Residue replacements in a minibinder modelled against endoribonuclease YbeY

The target is endoribonuclease YbeY from Anaerolineaceae.

Target sequence: MIYFFVDEAYEALVRKEPLIRAAEETLRVENHSDSDVTISIQNDEALKSLNAQFMGTEAPTDVLSFTMDFFDPETERQYLGDILISYERAEEQAQTAGHSTENELILLIVHGILHLVGYDHGTEEEKSKMWKTQSEILKQLGCEIKRLPE

Starting binder sequence: MLEIKSETVTPLKDENGKEIADIIRYVYDDGSVLELTLFKEDPNRIIVRMEMVNPDLDRLTKAQLIASIFKELGVGLKVYER

Here is the predicted structure of the unmutated complex.
């Protein structure tokens, strides 16, 4: 199940349905359809505060992924973790990339869920695998992600 | 805001009396409970029970309490900054 929250400041700017669908499709592709995830769209200050608390960095960031992977006996499902996204960073990044803010939010959700299911990009091999899978999911979603000139 | 008032550790034993896990019970100052089961031979298997006195606590706040405990114990938590 996708638990989806949007800060009051952004409720009128965010369509939940496409974002929840992107999360569900990513979980399905990764064989995690029965797992639970929380996604929260927040402001820069919320992300900065959590980044300082958990990473030791006092800076805004676009996304934080908290992998917690535990069994919840109340729901009888695995809880994979939390994905927190700064709307302000996503909006700025979408403008720079030349695609919609909604597509940027989809990108960050797909990326965050891949972290929750065990992907990383610390090595070139890990990076190549994660980005290939991410690109394939975005294509299935019909999401146009603009690439920066090389 | 919520502060841990007590922490107790209880072994979980199988039918032969072998200790297979530790059950760590945290009681917060409002009486809320967070309980972790940590399996000794399967470190990837974590069970979390939570009984919150305030039923209006949102899921994000509950998740942050769990993440803080995981961080303190050095188990189960990875945080990724993009």
């Amino acid at each position: 199940m996708i638990y989806f929250f949007v800060d009051e400041a952004y409720e009128a700017l965010v369509r939940k349905e496409p974002l929840i669908r992107a999360a569900e499709e990513t979980l399905r592709v990764e064989n995690h359809s029965d797992s639970d995830v929380t996604i929260s769209i927040q402001n820069d200050e919320a992300l900065k505060s959590l980044n300082a608390q958990f990473m030791g960095t006092e800076a805004p960031t676009d996304v934080l992924s908290f992998t917690m992977d535990f069994f919840d006996p109340e729901t009888e499902r695995q809880y994979l973790g939390d994905i927190l996204i700064s709307y302000e960073r996503a909006e700025e990044q979408a403008q720079t990339a030349g695609h919609s803010t909604e597509n940027e939010l989809i990108l960050l959700i797909v990326h965050g869920i891949l972290h929750l299911v065990g992907y990383d990009h610390g090595t070139e091999e890990e990076k190549s695998k994660m980005w290939k899978t991410q690109s394939e999911i975005l294509k299935q979603l019909g999401c146009e992600i603009k690439r920066l000139p090389e | 805001m919520l502060e841990i008032k007590s922490e107790t550790v209880t072994p979980l034993k199988d039918e032969n009396g072998k200790e297979i896990a530790d059950i760590i019970r945290y009681v917060y100052d409002d009486g809320s409970v967070l309980e972790l089961t940590l399996f000794k031979e399967d470190p990837n298997r974590i069970i979390v029970r939570m009984e919150m006195v305030n039923p209006d606590l949102d899921r994000l706040t509950k998740a942050q309490l769990i993440a803080s405990i995981f961080k303190e114990l050095g188990v189960g938590l990875k945080v990724y900054e993009r």

All structures and effects described here come from computer modelling of the interface, and none has been confirmed by experiment.

The first trial, Glu51Thr, leaves the prediction essentially unchanged, and the starting design remains the running best. On the binder's fourth strand, Glu51 has no persistent contact with the target, and threonine only grazes target Glu74, which suggests a peripheral position.

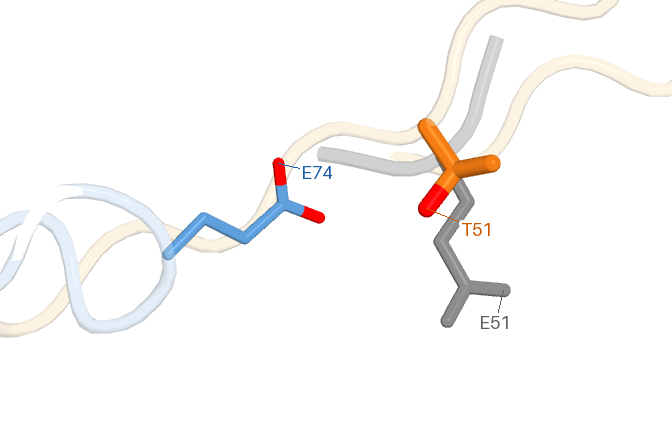
Glu51Thr near target Glu74, with the old side chain in gray, the new one in orange and target residues in blue. In every panel, a dashed line is a polar contact in that particular model; the discussion ignores those that don't recur across predictions.

In trial 2, Gly76Leu+Leu77Ile+Lys78Glu comes out far behind in the prediction. Binder Leu77, in the loop before the fifth strand, rests against target Phe54 and Phe66, whereas isoleucine merely brushes Thr67. Binder position 76 stays marginal, and position 78 keeps its main-chain hydrogen bond to target Thr67. The lost hydrophobic contact is a plausible cause, as is the loss of glycine's flexibility.

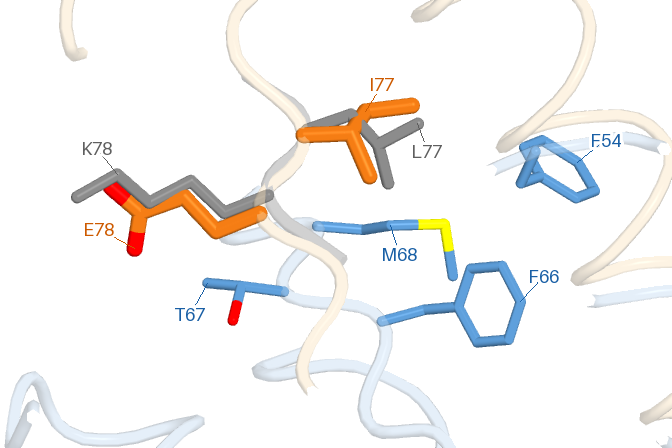
Lys78Glu and Leu77Ile with target Phe54, Phe66, Thr67 and Met68.

Trial 3, Ile47Trp+Arg59Glu+Leu60Val+Val79Trp, is predicted to be severely damaging. Binder positions 47 and 59 keep their partners, but the shorter Val60 trades target Leu84 for Phe5. On the fifth strand, Trp79 exchanges target Phe54 for Leu64, and its neighbor Glu81 loses a hydrogen bond to target Thr61. The bulky ring may crowd this strand, although its effect is not isolated.

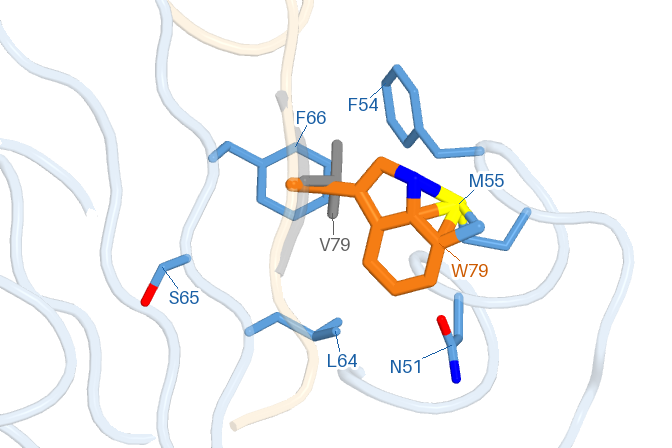
Val79Trp among target Phe54, Met55, Leu64 and Phe66.

Glu81Met, in trial 4, is predicted to be tolerated but is not adopted. Near the end of the binder's fifth strand, glutamate hydrogen-bonds to target Asn51 and Thr61 and touches Leu64. Methionine lies against the same residues without those bonds, so the carboxylate appears dispensable.

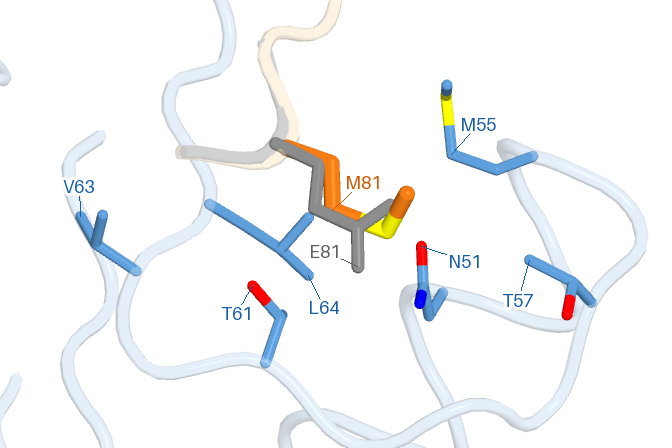
Glu81Met beside target Asn51, Thr61 and Leu64.

With Arg49Gln+Leu77Glu+Tyr80His in trial 5, the modelled interface deteriorates sharply. Binder Gln49 still meets target Pro73, and His80 retains the main-chain bond to target Ser65 and the contact with His115, though it no longer reaches Asp120. Binder Glu77 largely withdraws from target Phe54 and Phe66, as might be expected of a charged group facing nonpolar rings.

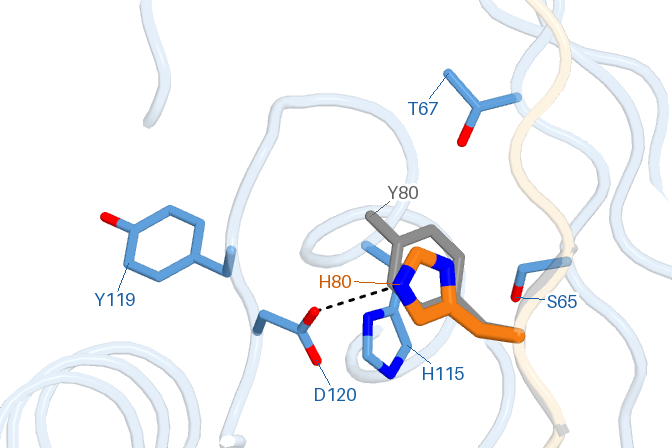
Tyr80His with target Ser65, His115 and Asp120.

Trial 6, Ile66Thr+Ala67Val+Leu77Met+Arg82Asp, gives a much poorer predicted binder. In the binder's helix, Thr66 loses target Met68 while Val67 gains Phe66 and Met68; in the following loop, Met77 gives up target Phe66. At the binder's C-terminus, Asp82 exchanges arginine's salt bridge with target Asp62 for hydrogen bonds to Val63, His111, His115 and His121. These new bonds evidently do not offset whatever the combination costs.

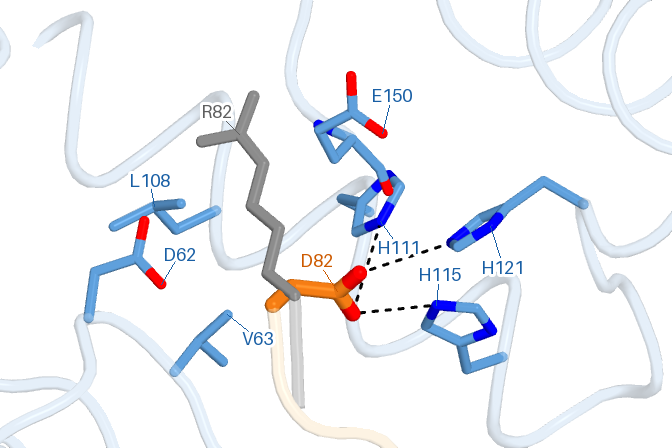
Arg82Asp near target Asp62, Val63, His111, His115 and His121.

The calculation strongly disfavors trial 7, Ile47Met+Leu60Met+Gln64Asn+Leu77Tyr. Binder Met47 and Tyr77 keep the previous partners, Met60 adds target Ser40, and the shorter Asn64 nearly loses target Leu50. Binder Val79 also parts from target Phe54, but these modest changes do not readily explain so large a decline.

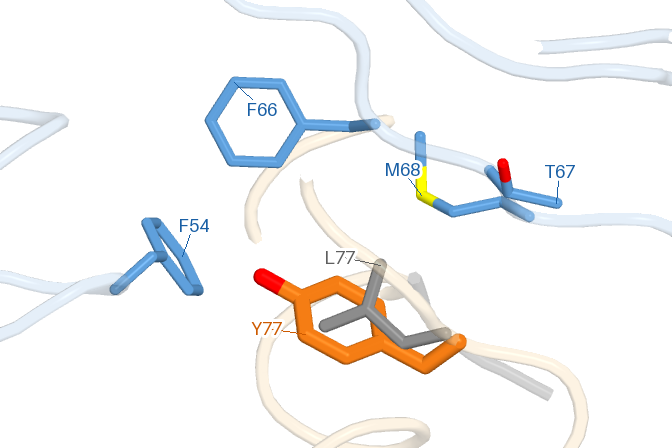
Leu77Tyr against target Phe54 and Phe66.

In trial 8, Arg59Gln comes out ahead in the prediction and becomes the running best. Near the start of the binder's helix, both side chains lie against target Tyr3 and Phe5. With glutamine present, binder Asp58 and Leu60 also reach target Phe5, and Leu60 meets Thr38. The smaller, neutral residue may let this end of the helix settle against the target's sheet.

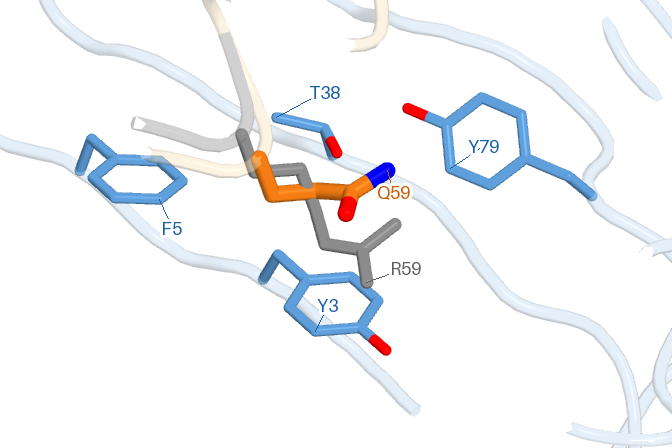
Arg59Gln with target Tyr3, Phe5, Thr38 and Tyr79.

Ile46Val+Phe70Met+Leu77Lys+Glu81Asp, trial 9, is a poorer predicted binder than the new running best. Binder Val46 preserves its contacts, and Asp81 hydrogen-bonds to target Thr61. However, binder Met70 loses target Phe70, Lys77 leaves target Phe54 and Phe66 for Thr67 and Met68, and the contacts gained in trial 8 disappear. Reduced coverage of aromatic surface is a likely explanation.

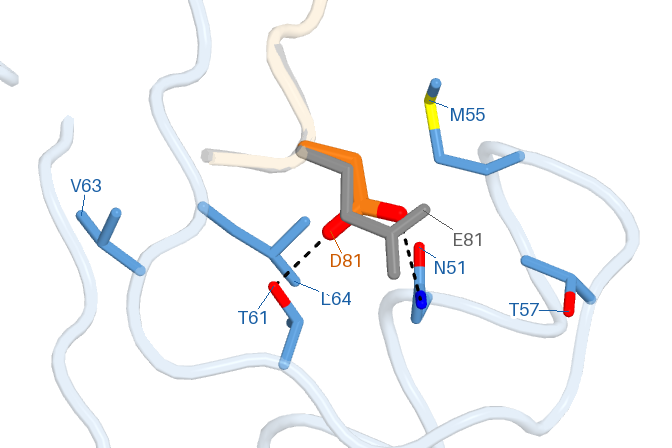
Glu81Asp near target Asn51, Met55, Thr61 and Leu64.

The modelled interface improves in trial 10 with Val48Ala+Gln64Leu+Ser68Ala, and these replacements are carried forward. On the fourth strand, Ala48 keeps the contact with target Phe70 and the main-chain bond to Phe71. In the helix, Leu64 firms up a glancing contact with target Leu50, while position 68 remains marginal. The nonpolar pairing is chemically sensible, but the gain belongs to the whole set.

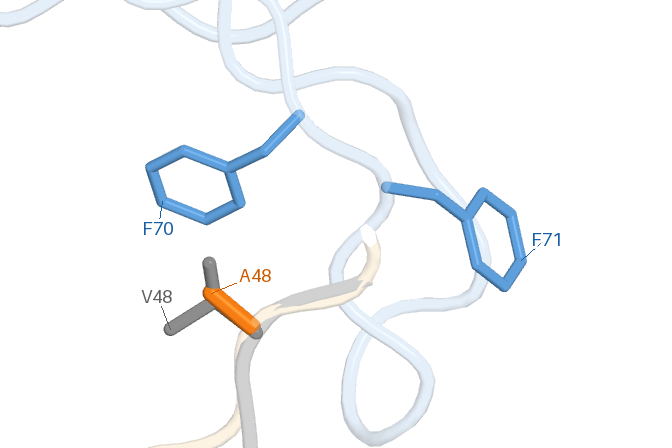
Val48Ala beside target Phe70 and Phe71.

Trial 11, Glu81Ser, makes no appreciable difference to the prediction and is set aside. Serine hydrogen-bonds to target Thr61 rather than Asn51 and gives up the contact with Leu64. This binder position seems to need neither length nor charge.

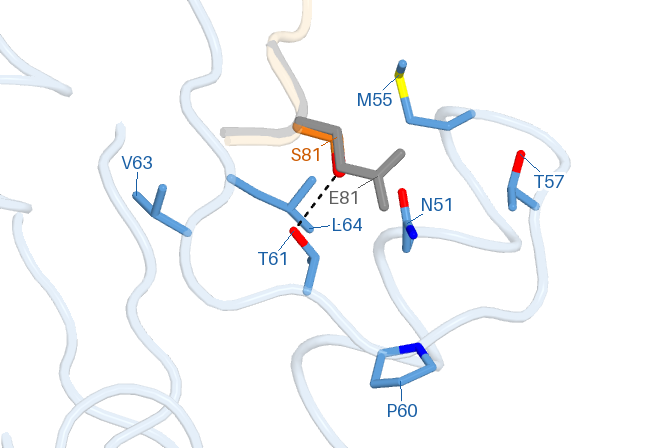
Glu81Ser with target Asn51, Thr61 and Leu64.

In trial 12, Ala48Val+Ala63Met+Leu64Gln comes out level in the prediction, so the running best stands. Binder position 48 keeps its contacts, and Gln64 still touches target Leu50 while hydrogen-bonding to Gln53. Where binder Ala63 meets target Tyr79, methionine instead extends to Leu50, Phe66, Met68, Asp82 and Leu84. There appears to be room here, though filling it brings no net gain in this combination.

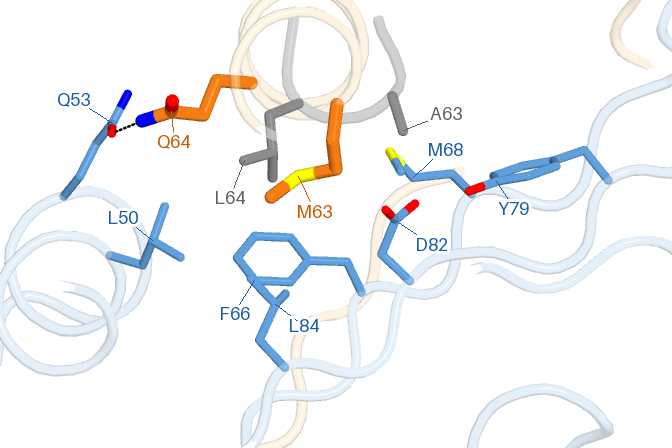
Ala63Met and Leu64Gln among target Leu50, Gln53, Phe66, Met68, Tyr79, Asp82 and Leu84.

Leu60Tyr, in trial 13, is disfavored by the calculation. Both side chains at this helix position touch target Phe5, Thr38, Ser40 and Leu84, so the contacts alone do not account for the decline. A rigid ring with a hydroxyl may fit this surface less well than leucine does.

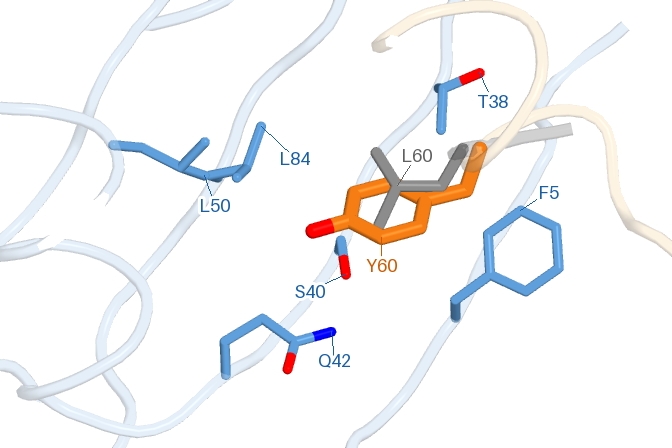
Leu60Tyr against target Phe5, Thr38, Ser40 and Leu84.

Trial 14, Tyr80Arg, is predicted to be tolerated, without displacing the running best. Arginine keeps the fifth strand's main-chain bond to target Ser65 and the contact with His115, and trades side-chain contact with Ser65 for a salt bridge to Asp120. The exchange appears roughly even.

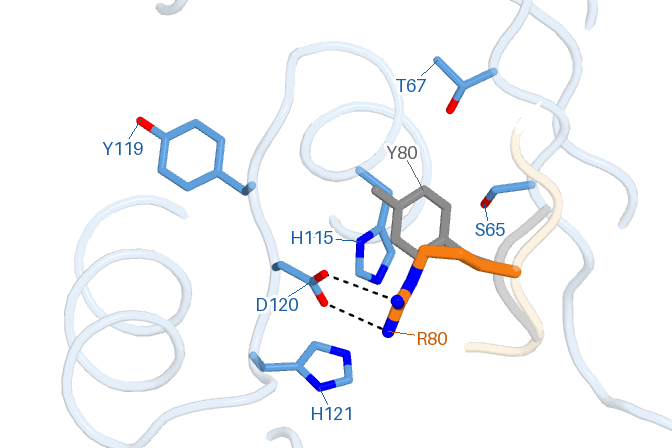
Tyr80Arg with target Ser65, His115 and Asp120.

In trial 15, Leu36Val+Arg49Lys+Asp58Thr+Ala63Ser is predicted to be advantageous and becomes the running best. Binder position 36 has no lasting target contact, Lys49 stays against target Pro73 and Glu74 without arginine's salt bridge, and Thr58 removes a charge beside target Phe5. Binder Ser63 retains target Tyr79 and adds a hydrogen bond to Asp82. Either of the last two changes could help, but neither is tested alone.

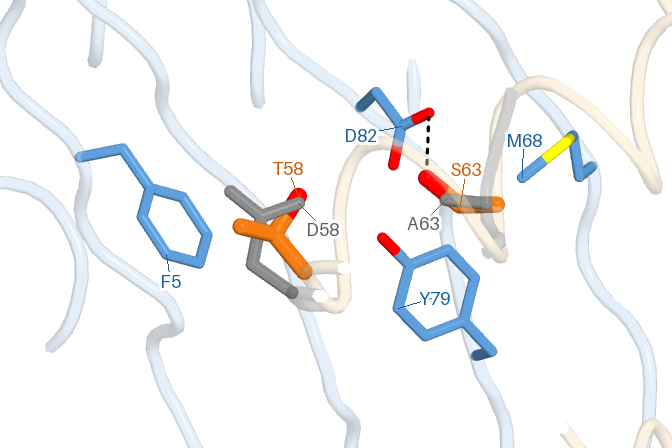
Ala63Ser and Asp58Thr near target Phe5, Tyr79 and Asp82.

Leu64Gln+Phe70Leu+Lys78Arg, trial 16, has little net effect on the modelled interface and is not kept. Binder Gln64 swaps nonpolar contact with target Leu50 and Phe66 for a hydrogen bond to Asp82, and Leu70 keeps target Met68 but loses Phe70. Like lysine, binder Arg78 forms a salt bridge with target Asp120. Polar gains may balance the nonpolar losses.

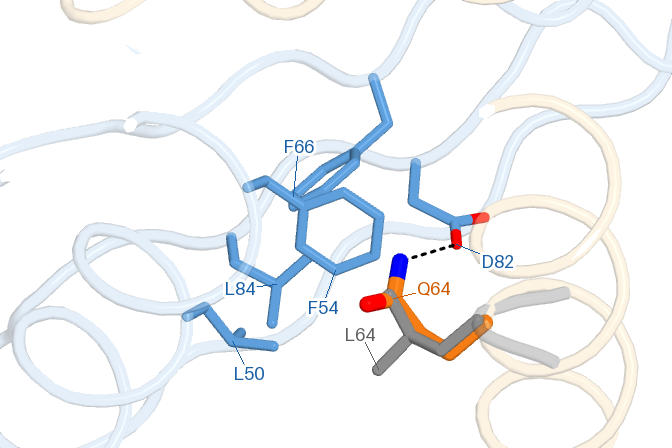
Leu64Gln with target Leu50, Phe66 and Asp82.

Trial 17, Ile46His+Ile47Ala+Phe70Ile+Glu81Val, falls far behind in the prediction. Binder His46 keeps its contacts but puts a polar ring against target Phe70, which binder Ile70 no longer reaches, and Ala47 loses target Pro73. Binder Val81 replaces the bond to target Asn51 with contact to Met55. Since position 81 accepts other residues and trial 16 tolerates a smaller residue at 70, the fourth-strand replacements are the likelier cause.

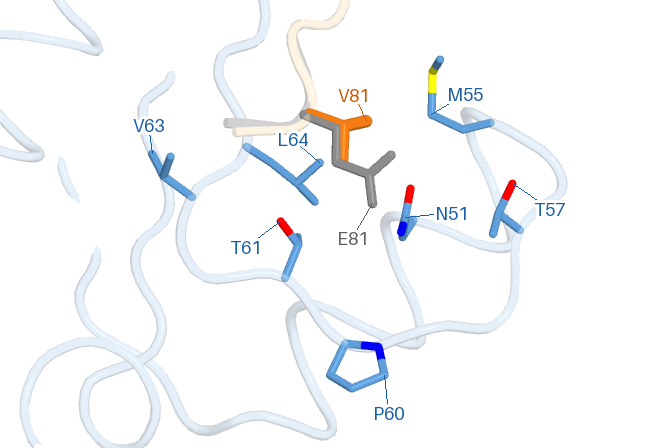
Glu81Val near target Asn51, Met55, Thr61 and Leu64.

The best design overall is that of trial 15, carrying Leu36Val+Val48Ala+Arg49Lys+Asp58Thr+Arg59Gln+Ala63Ser+Gln64Leu+Ser68Ala. It is a far better predicted binder than the starting design, and its interface is modelled with confidence.

Final binder sequence: MLEIKSETVTPLKDENGKEIADIIRYVYDDGSVLEVTLFKEDPNRIIAKMEMVNPDLTQLTKSLLIAAIFKELGVGLKVYER

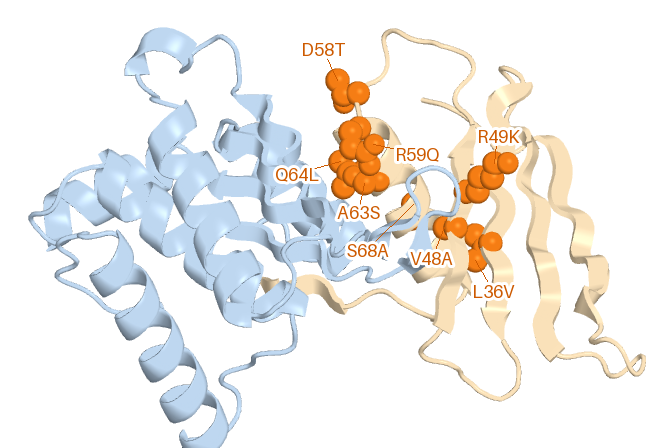
The final complex, with the target in pale blue, the binder in pale orange and side chains that differ from the start as orange spheres.

The predictions favor a binder that pairs with the target's main chain on either side of a helix: binder positions 46 and 48 bond to target Phe71, and positions 78, 80 and 82 to target Thr67, Ser65 and Val63. Nonpolar side chains cover the surface nearby, with binder Ile46 and Ile47 over target Phe70, Phe71 and Pro73, Leu77 against Phe54 and Phe66, and Val79 against Met55 and Phe66. Every design that replaces binder Leu77 comes out behind, although always with other changes present.

In the binder's helix, the calculation prefers glutamine to arginine at 59 and leucine to tyrosine at 60, both facing the sheet around target Phe5. Support for binder Thr58, Ser63 and Leu64 comes only from combinations, and glutamine can also serve at 64. Binder positions 51, 80 and 81 allow some latitude. The predictions argue against a bulky aromatic residue at binder position 60 and, less directly, against charge at 77, tryptophan at 79, and polar or truncated side chains at 46 and 47.